# Fitting a nanobody to a bacterial glutaredoxin domain

A tyrosine in a surface loop marks this site on the target, a bacterial glutaredoxin domain-containing protein. An aspartate, a glycine and a leucine share the loop, and neighboring strands and helices complete the surface.

Target sequence: MKITLFATTTCPYCKMVKDYLAAKNLPFTEKLIDQDELAKSEMMRLSDGYLGVPFTLVEKDNGETKKIVGFDQKLFDETISTNEHQ

Starting nanobody (VHH) sequence: QVQLQESGGGLVQPGGSLRLSCAASGFLTGDAFRSWVRQAPGEGREWVSSIIQTSGATFYAKSVKGRFTIARDNVKNTLYLLMDSLKSDDTAVYYCAKTQVRFGILGTSWGQGTQVTVSS

This is the structural model for those sequences.
């Protein structure tokens, strides 16, 4: 499972996602779209033009991806714990 | 569910102008982004511009800023892209998209695309 967090430096919900992932001992890559134009371009491509952060891409081992916006602990718990496809 | 229909593409000379339209049918609710995304032959999709449905705030890729204008008509449920000072690098299929978040999950509705060709 591979996790990428797109964030900005002044984003409280982005901190909540990072704190959650750290507490779960889940490695992730953080990309700051307010400091890195390549990260911004990558996020805009993945989000189909949606600009809101936090934007979390979860790539599951089966090739399935989830695109999570904001922070909802139950949604993150479900995404991390499940391999459901549809 | 929203259905999207692009129009207004065509062949233009460098320096020319076009106006693309994207008619939306169905219900538009909540905080959604309306966007233009383009794809040149053999390339990945490139975000062009977005407008926030509720606030009307606009955003542009660096490559089009100052040349392209995104606009909407709330009465007709239509999104526009006004393209000025067109260059050969703008040649692509242009798609309109509507993105929104439902229960924390991003969803996108796409149109079928309209071809823009800038050729000297």
């Amino acid at each position: 499972m591979k996790i990428t967090l797109f964030a900005t430096t002044t984003c409280p919900y982005c901190k909540m996602v990072k704190d959650y992932l750290a507490a779960k001992n889940l490695p992730f890559t953080e990309k700051l779209i307010d400091q890195d134009e390549l990260a911004k371009s990558e996020m805009m491509r993945l989000s189909d033009g949606y600009l809101g952060v936090p934007f979390t891409l979860v790539e599951k081992d089966n090739g399935e991806t989830k695109k999570i916006v904001g922070f909802d602990q139950k949604l993150f718990d479900e995404t991390i714990s499940t391999n459901e496809h549809q | 569910q929203v259905q999207l229909q692009e129009s207004g593409g065509g062949l233009v000379q460098p320096g020319g102008s076009l106006r693309l339209s994207c008619a939306a049918s169905g219900f538009l609710t909540g905080d959604a982004f309306r966007s233009w995304v383009r794809q040149a032959p053999g390339e990945g999709r490139e975000w062009v511009s977005s407008i926030i449905q509720t606030s009307g705030a606009t955003f542009y890729a660096k490559s089009v800023k100052g040349r392209f204008t995104i606009a909407r008509d709330n009465v007709k449920n239509t999104l526009y892209l006004l393209m000025d000072s067109l260059k050969s690098d703008d040649t692509a299929v242009y798609y309109c998209a509507k993105t929104q978040v439902r229960f924390g999950i991003l969803g996108t509705s796409w149109g079928q695309g309209t071809q823009v060709t800038v050729s000297s």

All structures and effects on binding described here are inferred by computation, not observed in experiments. Residues are numbered sequentially along each chain, not by an antibody scheme.

At the start, the binder's three variable loops (CDR1, CDR2 and CDR3) and two framework tryptophans gather around the target loop from Asp48 to Leu51. CDR3 also makes backbone hydrogen bonds with the target strand bearing Lys67 and Val69. Each mutant is compared with the parent, meaning the best design so far.

## Around the tyrosine loop

Problem: Binder Thr99 in CDR3 rests against target Asp48, while binder Phe103 only grazes target Leu75. What does T99L/F103R do?

Solution: The mutant ranks far better and becomes the parent. Leu99 keeps the contact with target Asp48 and adds Tyr50, although binder Leu106 loses its contact with target Val69. A longer nonpolar side chain plausibly covers the tyrosine ring better, but the gain cannot be assigned to either mutation alone.

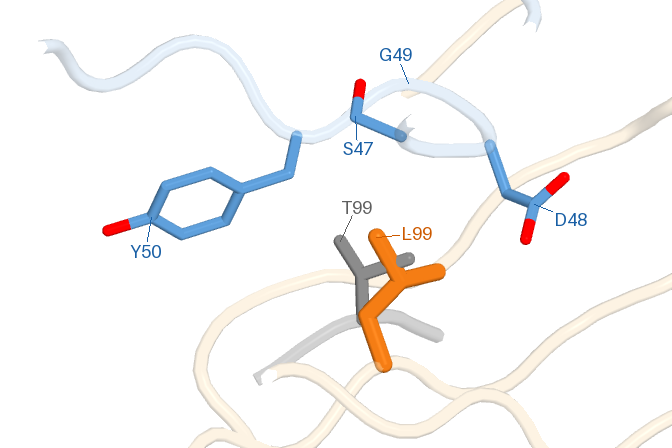
T99L beside target Ser47, Asp48, Gly49 and Tyr50, with the old side chain gray, the new one orange and target residues blue. Here and below, any dashes link polar atoms that lie close in one sampled model; the text follows the consensus of the predictions, so the two can differ.

Problem: In CDR1, Phe33 lies against target Tyr50 and Leu51. How does F33T compare?

Solution: It ranks better and is carried forward. Thr33 only brushes target Gly49 and Tyr50, so the gain comes despite reduced contact. Perhaps a small side chain lets the target loop settle more comfortably against the rest of the binder.

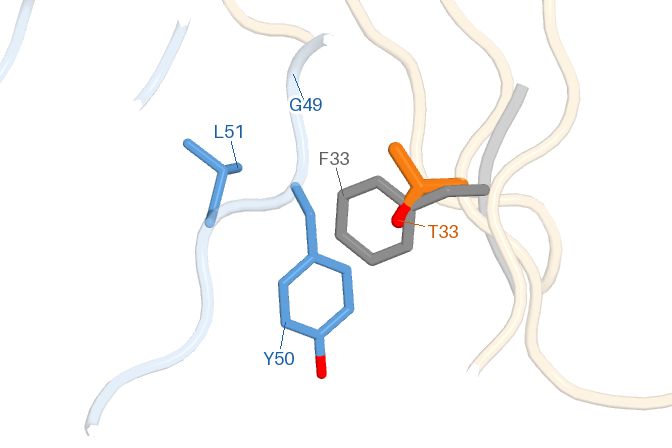
F33T with target Gly49, Tyr50 and Leu51.

## CDR3 along the strand and helix

Problem: Binder Arg103 makes only glancing contact with target Leu75. What follows from R103I?

Solution: This mutant ranks far worse, and Arg103 stays. Ile103 is just as peripheral. Elsewhere, binder Leu99 gains contact with target Gly49, and binder Thr108 loses its hydrogen bond to target Asp48. The local contacts do not explain so large a drop, though a branched, nonpolar residue might alter the shape of CDR3.

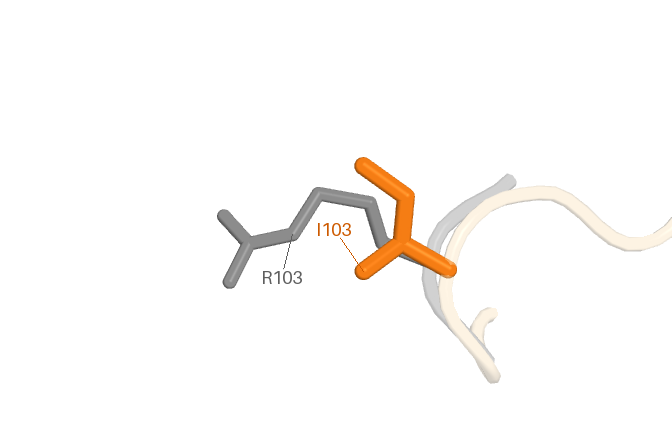
R103I, with no target residue near enough to be drawn.

Problem: Binder Leu106 nestles among target Ser47, Tyr50, Phe55 and Lys67, and shares a backbone hydrogen bond with that lysine. How does L106V fare?

Solution: It ranks far worse and is dropped. The mutant cannot be placed reliably on the target, so its contacts are unknown. Valine is shorter and branches nearer the backbone, and probably cannot fill the space that leucine occupies.

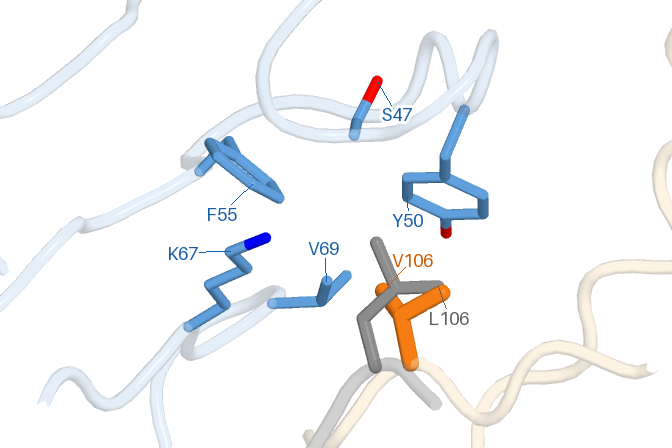
L106V among target Ser47, Tyr50, Phe55, Lys67 and Val69.

## CDR1 and the base of CDR3

Problem: Binder Arg34 in CDR1 has no consistent contact with the target. What is the effect of R34Y?

Solution: The mutant ranks better and takes over as parent. Tyr34 has no consistent target contact either, but binder Leu99 now also meets target Gly49. The benefit is presumably indirect, perhaps through the way the binder's loops are supported.

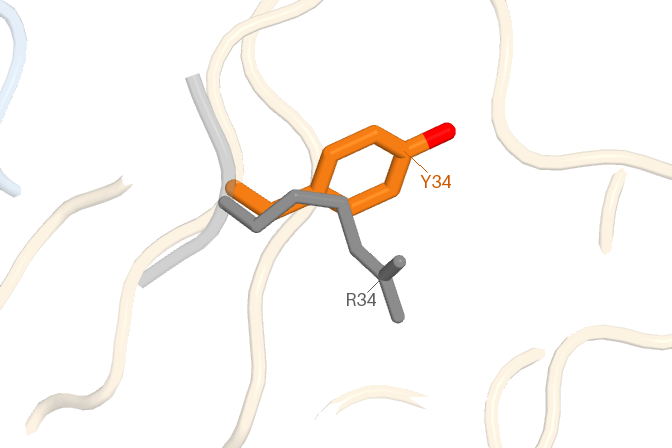
R34Y, with no target residue within drawing range.

Problem: Binder Leu99 now lies across target Asp48, Gly49 and Tyr50. What happens with L99R?

Solution: The result ranks far worse, and the parent keeps leucine. No dependable model of the complex emerges. Arginine could in principle pair with target Asp48, but its long, charged side chain probably fits poorly in the space beside the tyrosine.

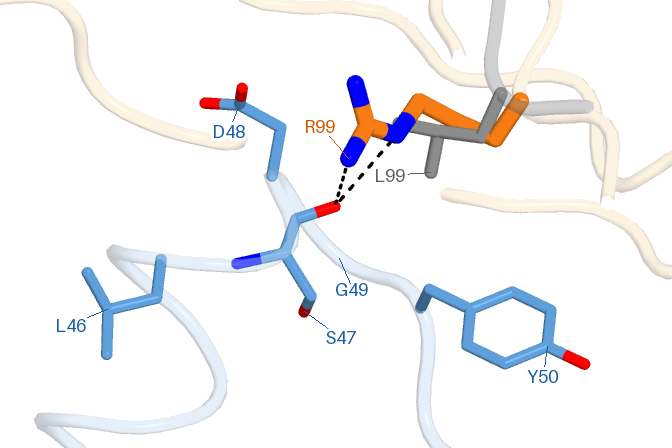
L99R with the target stretch from Leu46 to Tyr50.

Problem: Binder Ser35 forms a hydrogen bond to the backbone of target Asp48, and binder Leu99 covers target Asp48 through Tyr50. Where does S35N/L99N rank?

Solution: It ranks far worse, so neither mutation is kept. Asn35 retains the hydrogen bond and adds contact with target Gly49. Asn99 touches target Tyr50 and bonds to the backbone of Ser47, Asp48 and Tyr50. These extra hydrogen bonds may not repay the cost of taking polar groups out of water, though either mutation could be responsible.

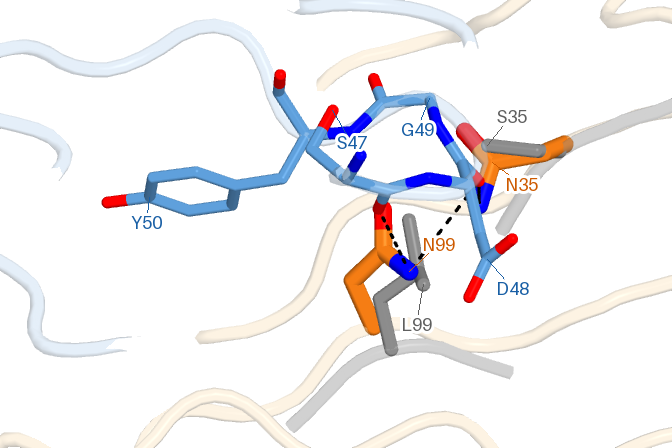
S35N/L99N beside target Ser47, Asp48, Gly49 and Tyr50.

## Across the three binder loops

Problem: In CDR2, Phe59 leans on target Leu51, while in CDR3, Leu106 sits between target Ser47, Tyr50, Phe55 and Lys67. What comes of F59R/L106R?

Solution: The pair ranks far worse and is set aside. Its position on the target is uncertain. Both mutations put a charge where a hydrophobic side chain meets the target, a likely cost that cannot be divided between them here.

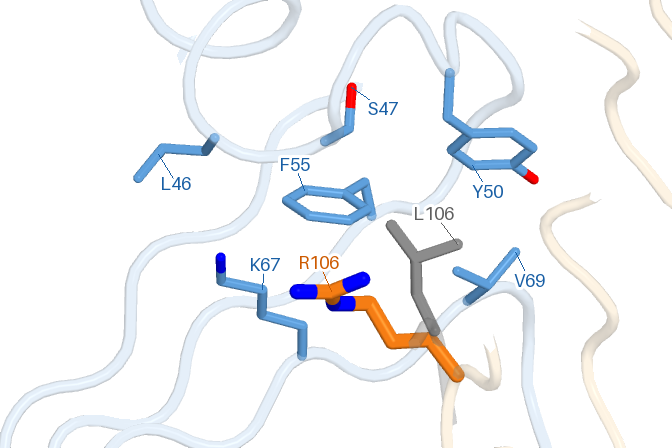
L106R with target Leu46, Ser47, Tyr50, Phe55, Lys67 and Val69.

Problem: Binder Leu99 spans target Asp48 to Tyr50, and binder Thr108 both touches that aspartate and hydrogen-bonds to it. How does L99Q/T108R compare?

Solution: It ranks far worse, leaving the parent in place. Gln99 bonds to the backbone of target Asp48 and still touches Tyr50. Arg108 forms a salt bridge with target Asp48 and bonds to the Leu46 backbone, but comes close to the positively charged Lys67. Binder Val37 also gains contact with the aspartate. Charge repulsion, the loss of leucine's nonpolar surface, or both may outweigh these additions.

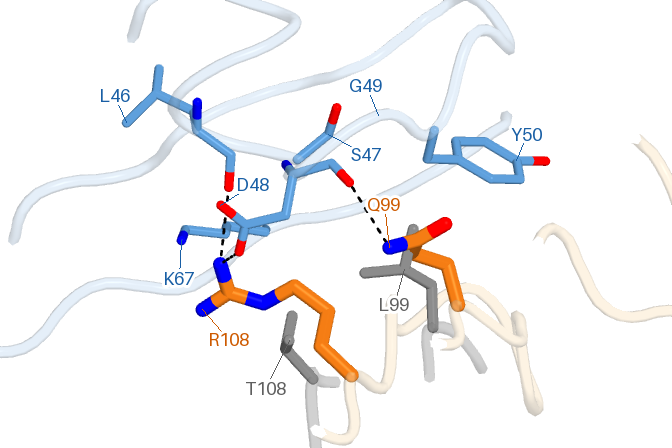
L99Q/T108R with target Leu46 through Tyr50 and Lys67.

Problem: Binder Thr33 lightly touches target Gly49 and Tyr50. What does T33L change?

Solution: The mutant ranks worse, and threonine stays. Leu33 merely skims target Gly49, and binder Ser50 loses its hydrogen bond to that glycine's backbone. With threonine ahead of both phenylalanine and leucine, this position seems to suit a small, polar residue more than a bulky, hydrophobic one.

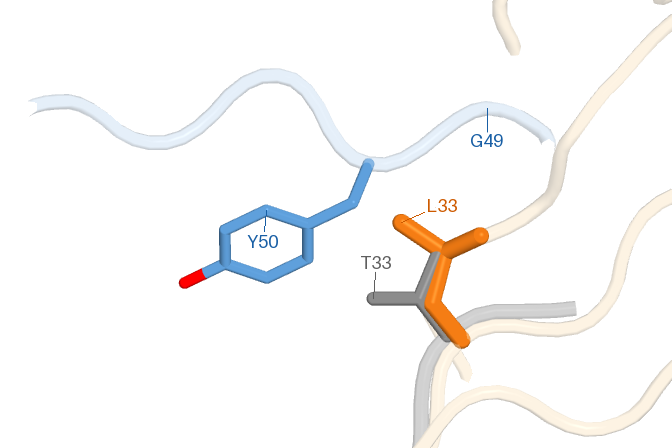
T33L beside target Gly49 and Tyr50.

## The length of CDR3

Problem: Binder Leu106 contacts target Lys67 as well as Ser47, Tyr50 and Phe55. What is the result of L106D?

Solution: Aspartate ranks far worse and is not adopted. There is no trustworthy arrangement of the two proteins to inspect. Any attraction to the lysine is probably too little to offset placing a short, charged side chain against the target's aromatic rings.

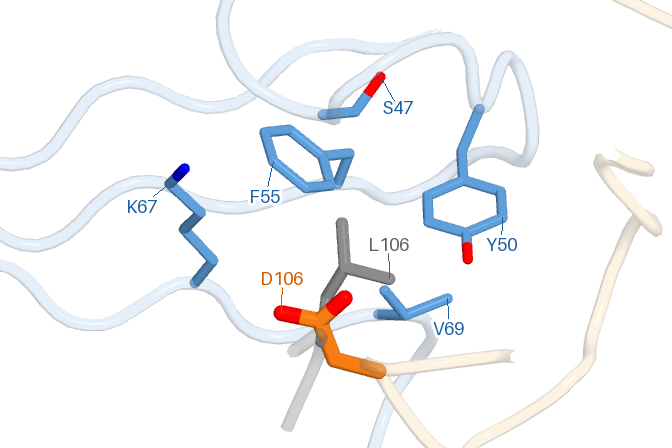
L106D among target Ser47, Tyr50, Phe55, Lys67 and Val69.

Problem: Binder Val101 bridges target Tyr50 and Val69, and in this parent binder Arg103 grazes target Leu75 and Glu78. How does V101M/R103H fare?

Solution: It ranks far worse, and both mutations are discarded. Met101 keeps target Val69 but loses Tyr50, while His103 brushes only Leu75. Binder Leu106 also parts from target Phe55, and binder Thr108 from target Asp48. Such scattered losses suggest a shift in CDR3, which either mutation might cause.

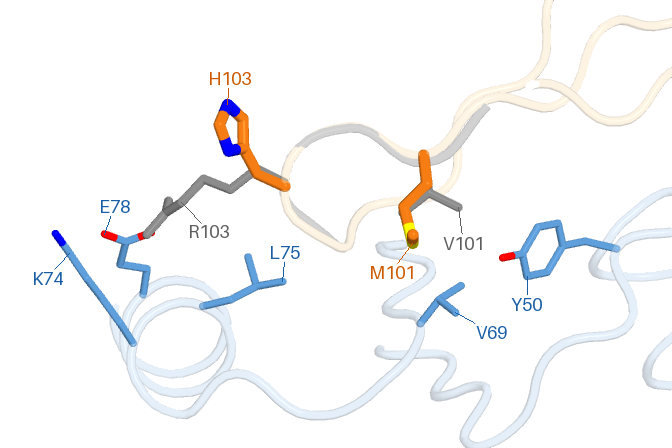
V101M/R103H with target Tyr50, Val69, Lys74, Leu75 and Glu78.

Problem: Binder Ile105 rests on Leu75 in a target helix. What does I105Y do?

Solution: The mutant ranks about the same, so the parent keeps isoleucine. Tyr105 touches target Lys66, Ile68 and Leu75 and forms a hydrogen bond to Thr79. There appears to be room for a ring here, but the added contacts bring no clear gain in predicted binding.

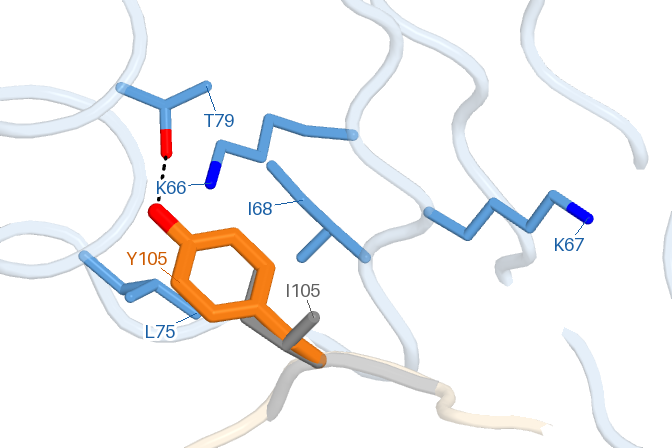
I105Y with target Lys66, Lys67, Ile68, Leu75 and Thr79.

Problem: Binder Thr108 sits against target Asp48 and hydrogen-bonds to it. How does T108R rank on its own?

Solution: It ranks far worse, and threonine is retained. Arg108 again makes a salt bridge with target Asp48 while lying near target Lys67, and binder Val37 again meets the aspartate. Repulsion from the lysine and loss of threonine's compact fit probably outweigh the new charge pair. This mutation could therefore account for the L99Q/T108R result, leaving the effect of Gln99 unsettled.

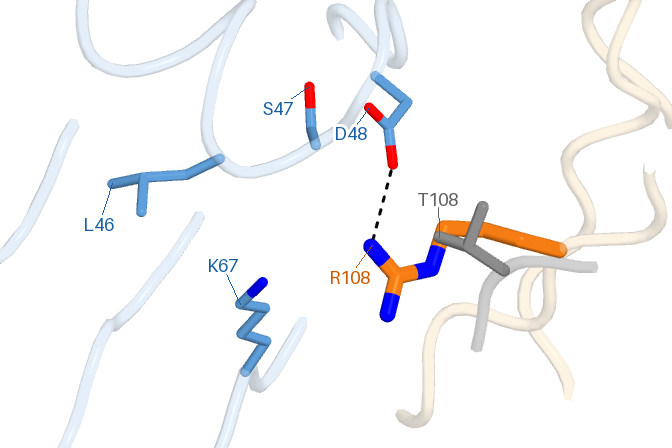
T108R beside target Leu46, Ser47, Asp48 and Lys67.

## Backbone contacts and the helix edge

Problem: Binder Ser35 bonds to the backbone of target Asp48, and binder Leu106 is surrounded by target Ser47, Tyr50, Phe55 and Lys67. What happens with S35F/L106Y?

Solution: This mutant ranks far worse and goes no further. How it would sit on the target is unclear. Either ring could crowd its surroundings, and phenylalanine cannot supply serine's side-chain hydrogen bond, but the two effects cannot be separated.

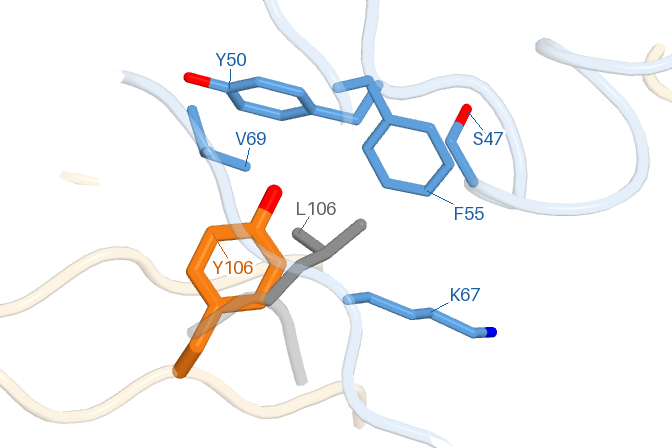
L106Y laid onto the parent's pose, with target Ser47, Tyr50, Phe55, Lys67 and Val69.

Problem: Binder Arg103 just reaches target Leu75 and Glu78. Where does R103Y stand?

Solution: Tyrosine ranks worse, so arginine remains. Tyr103 keeps a faint contact with target Leu75 but none with Glu78. Binder Trp47 gains contact with target Asp48, while binder Thr108 loses both its packing and its hydrogen bond there. Arginine may offer a loose attraction to the glutamate that a neutral ring lacks.

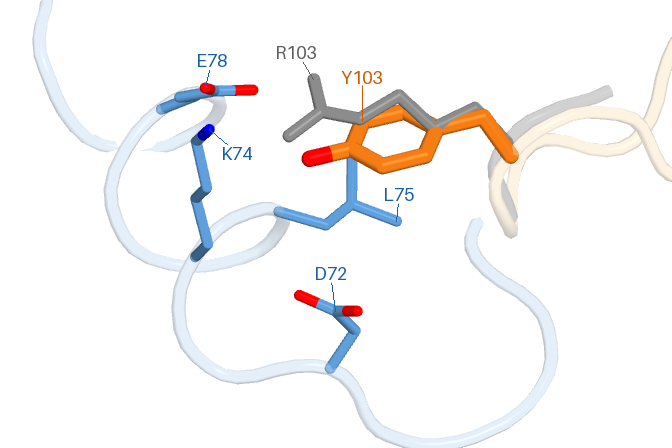
R103Y with target Asp72, Lys74, Leu75 and Glu78.

Problem: With binder Arg103 still at the fringe of target Leu75 and Glu78, how does R103L compare?

Solution: It ranks worse and is not kept. Leu103 grazes only target Leu75, and binder Thr108 no longer fits closely against target Asp48. Every mutant that replaces Arg103 loses some of that threonine's contact, which suggests that arginine helps position CDR3 as a whole.

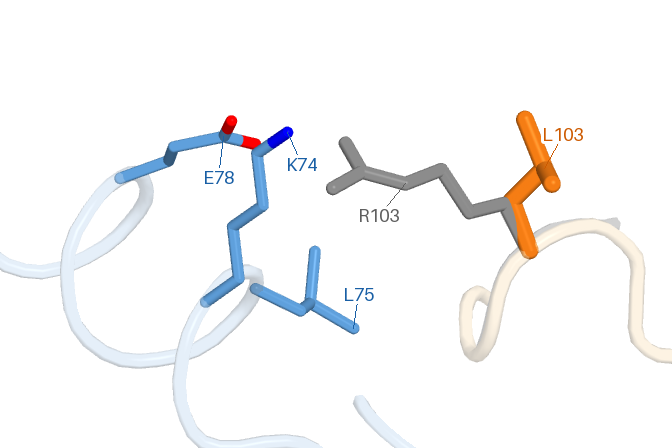
R103L with target Lys74, Leu75 and Glu78.

Problem: Binder Ser50 hydrogen-bonds to the backbone of target Gly49, and binder Gly104 pairs backbone to backbone with target Val69. What is the effect of S50A/G104D?

Solution: The double mutant ranks far worse, and the parent stands. No reliable placement on the target is found. Alanine removes a bonding hydroxyl, while aspartate adds bulk and charge where the two backbones meet, so either could plausibly explain the drop.

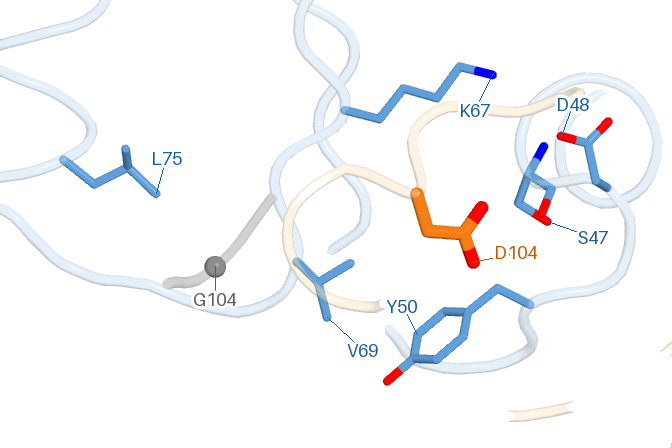
G104D laid onto the parent's pose, with target Ser47, Asp48, Tyr50, Lys67, Val69 and Leu75.

## The whole interface

The best design of the series carries F33T/R34Y/T99L/F103R. It ranks far better than the starting nanobody, and its interface is predicted with confidence.

Final sequence: QVQLQESGGGLVQPGGSLRLSCAASGFLTGDATYSWVRQAPGEGREWVSSIIQTSGATFYAKSVKGRFTIARDNVKNTLYLLMDSLKSDDTAVYYCAKLQVRRGILGTSWGQGTQVTVSS

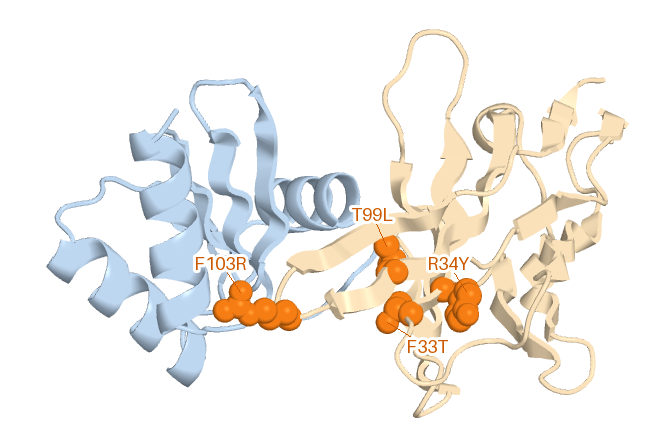
The final complex, with the target pale blue, the binder pale orange and the side chains that differ from the start as orange spheres.

The predictions favor a binder that surrounds target Tyr50 with medium-sized nonpolar side chains, here Leu99, Val101 and Leu106. Shape appears to matter as well as hydrophobicity, since even valine at position 106 ranks far worse. Binder Trp47, Phe59, Ile105 and Trp110 extend the contact to target Met44, Leu51, Leu75 and Asp48 respectively, and position 105 also accepts tyrosine.

Small residues make the side-chain hydrogen bonds in the favored design. Binder Ser35 and Ser50 reach the backbone of the target loop, and binder Thr108 meets target Asp48. The binder backbone at Gly104 and Leu106 pairs with the target strand. The serines and the glycine are changed only in double mutants, so their individual importance is less certain.

At the binder's margins, the predictions prefer a small threonine at 33, tyrosine at 34 and arginine at 103, although these touch the target little or not at all. They disfavor charge in place of Leu99 or Leu106, hydrophobic bulk at 33, and arginine at 108 near target Lys67. On this surface, they favor a close fit around the tyrosine loop over extra hydrogen bonds or a salt bridge.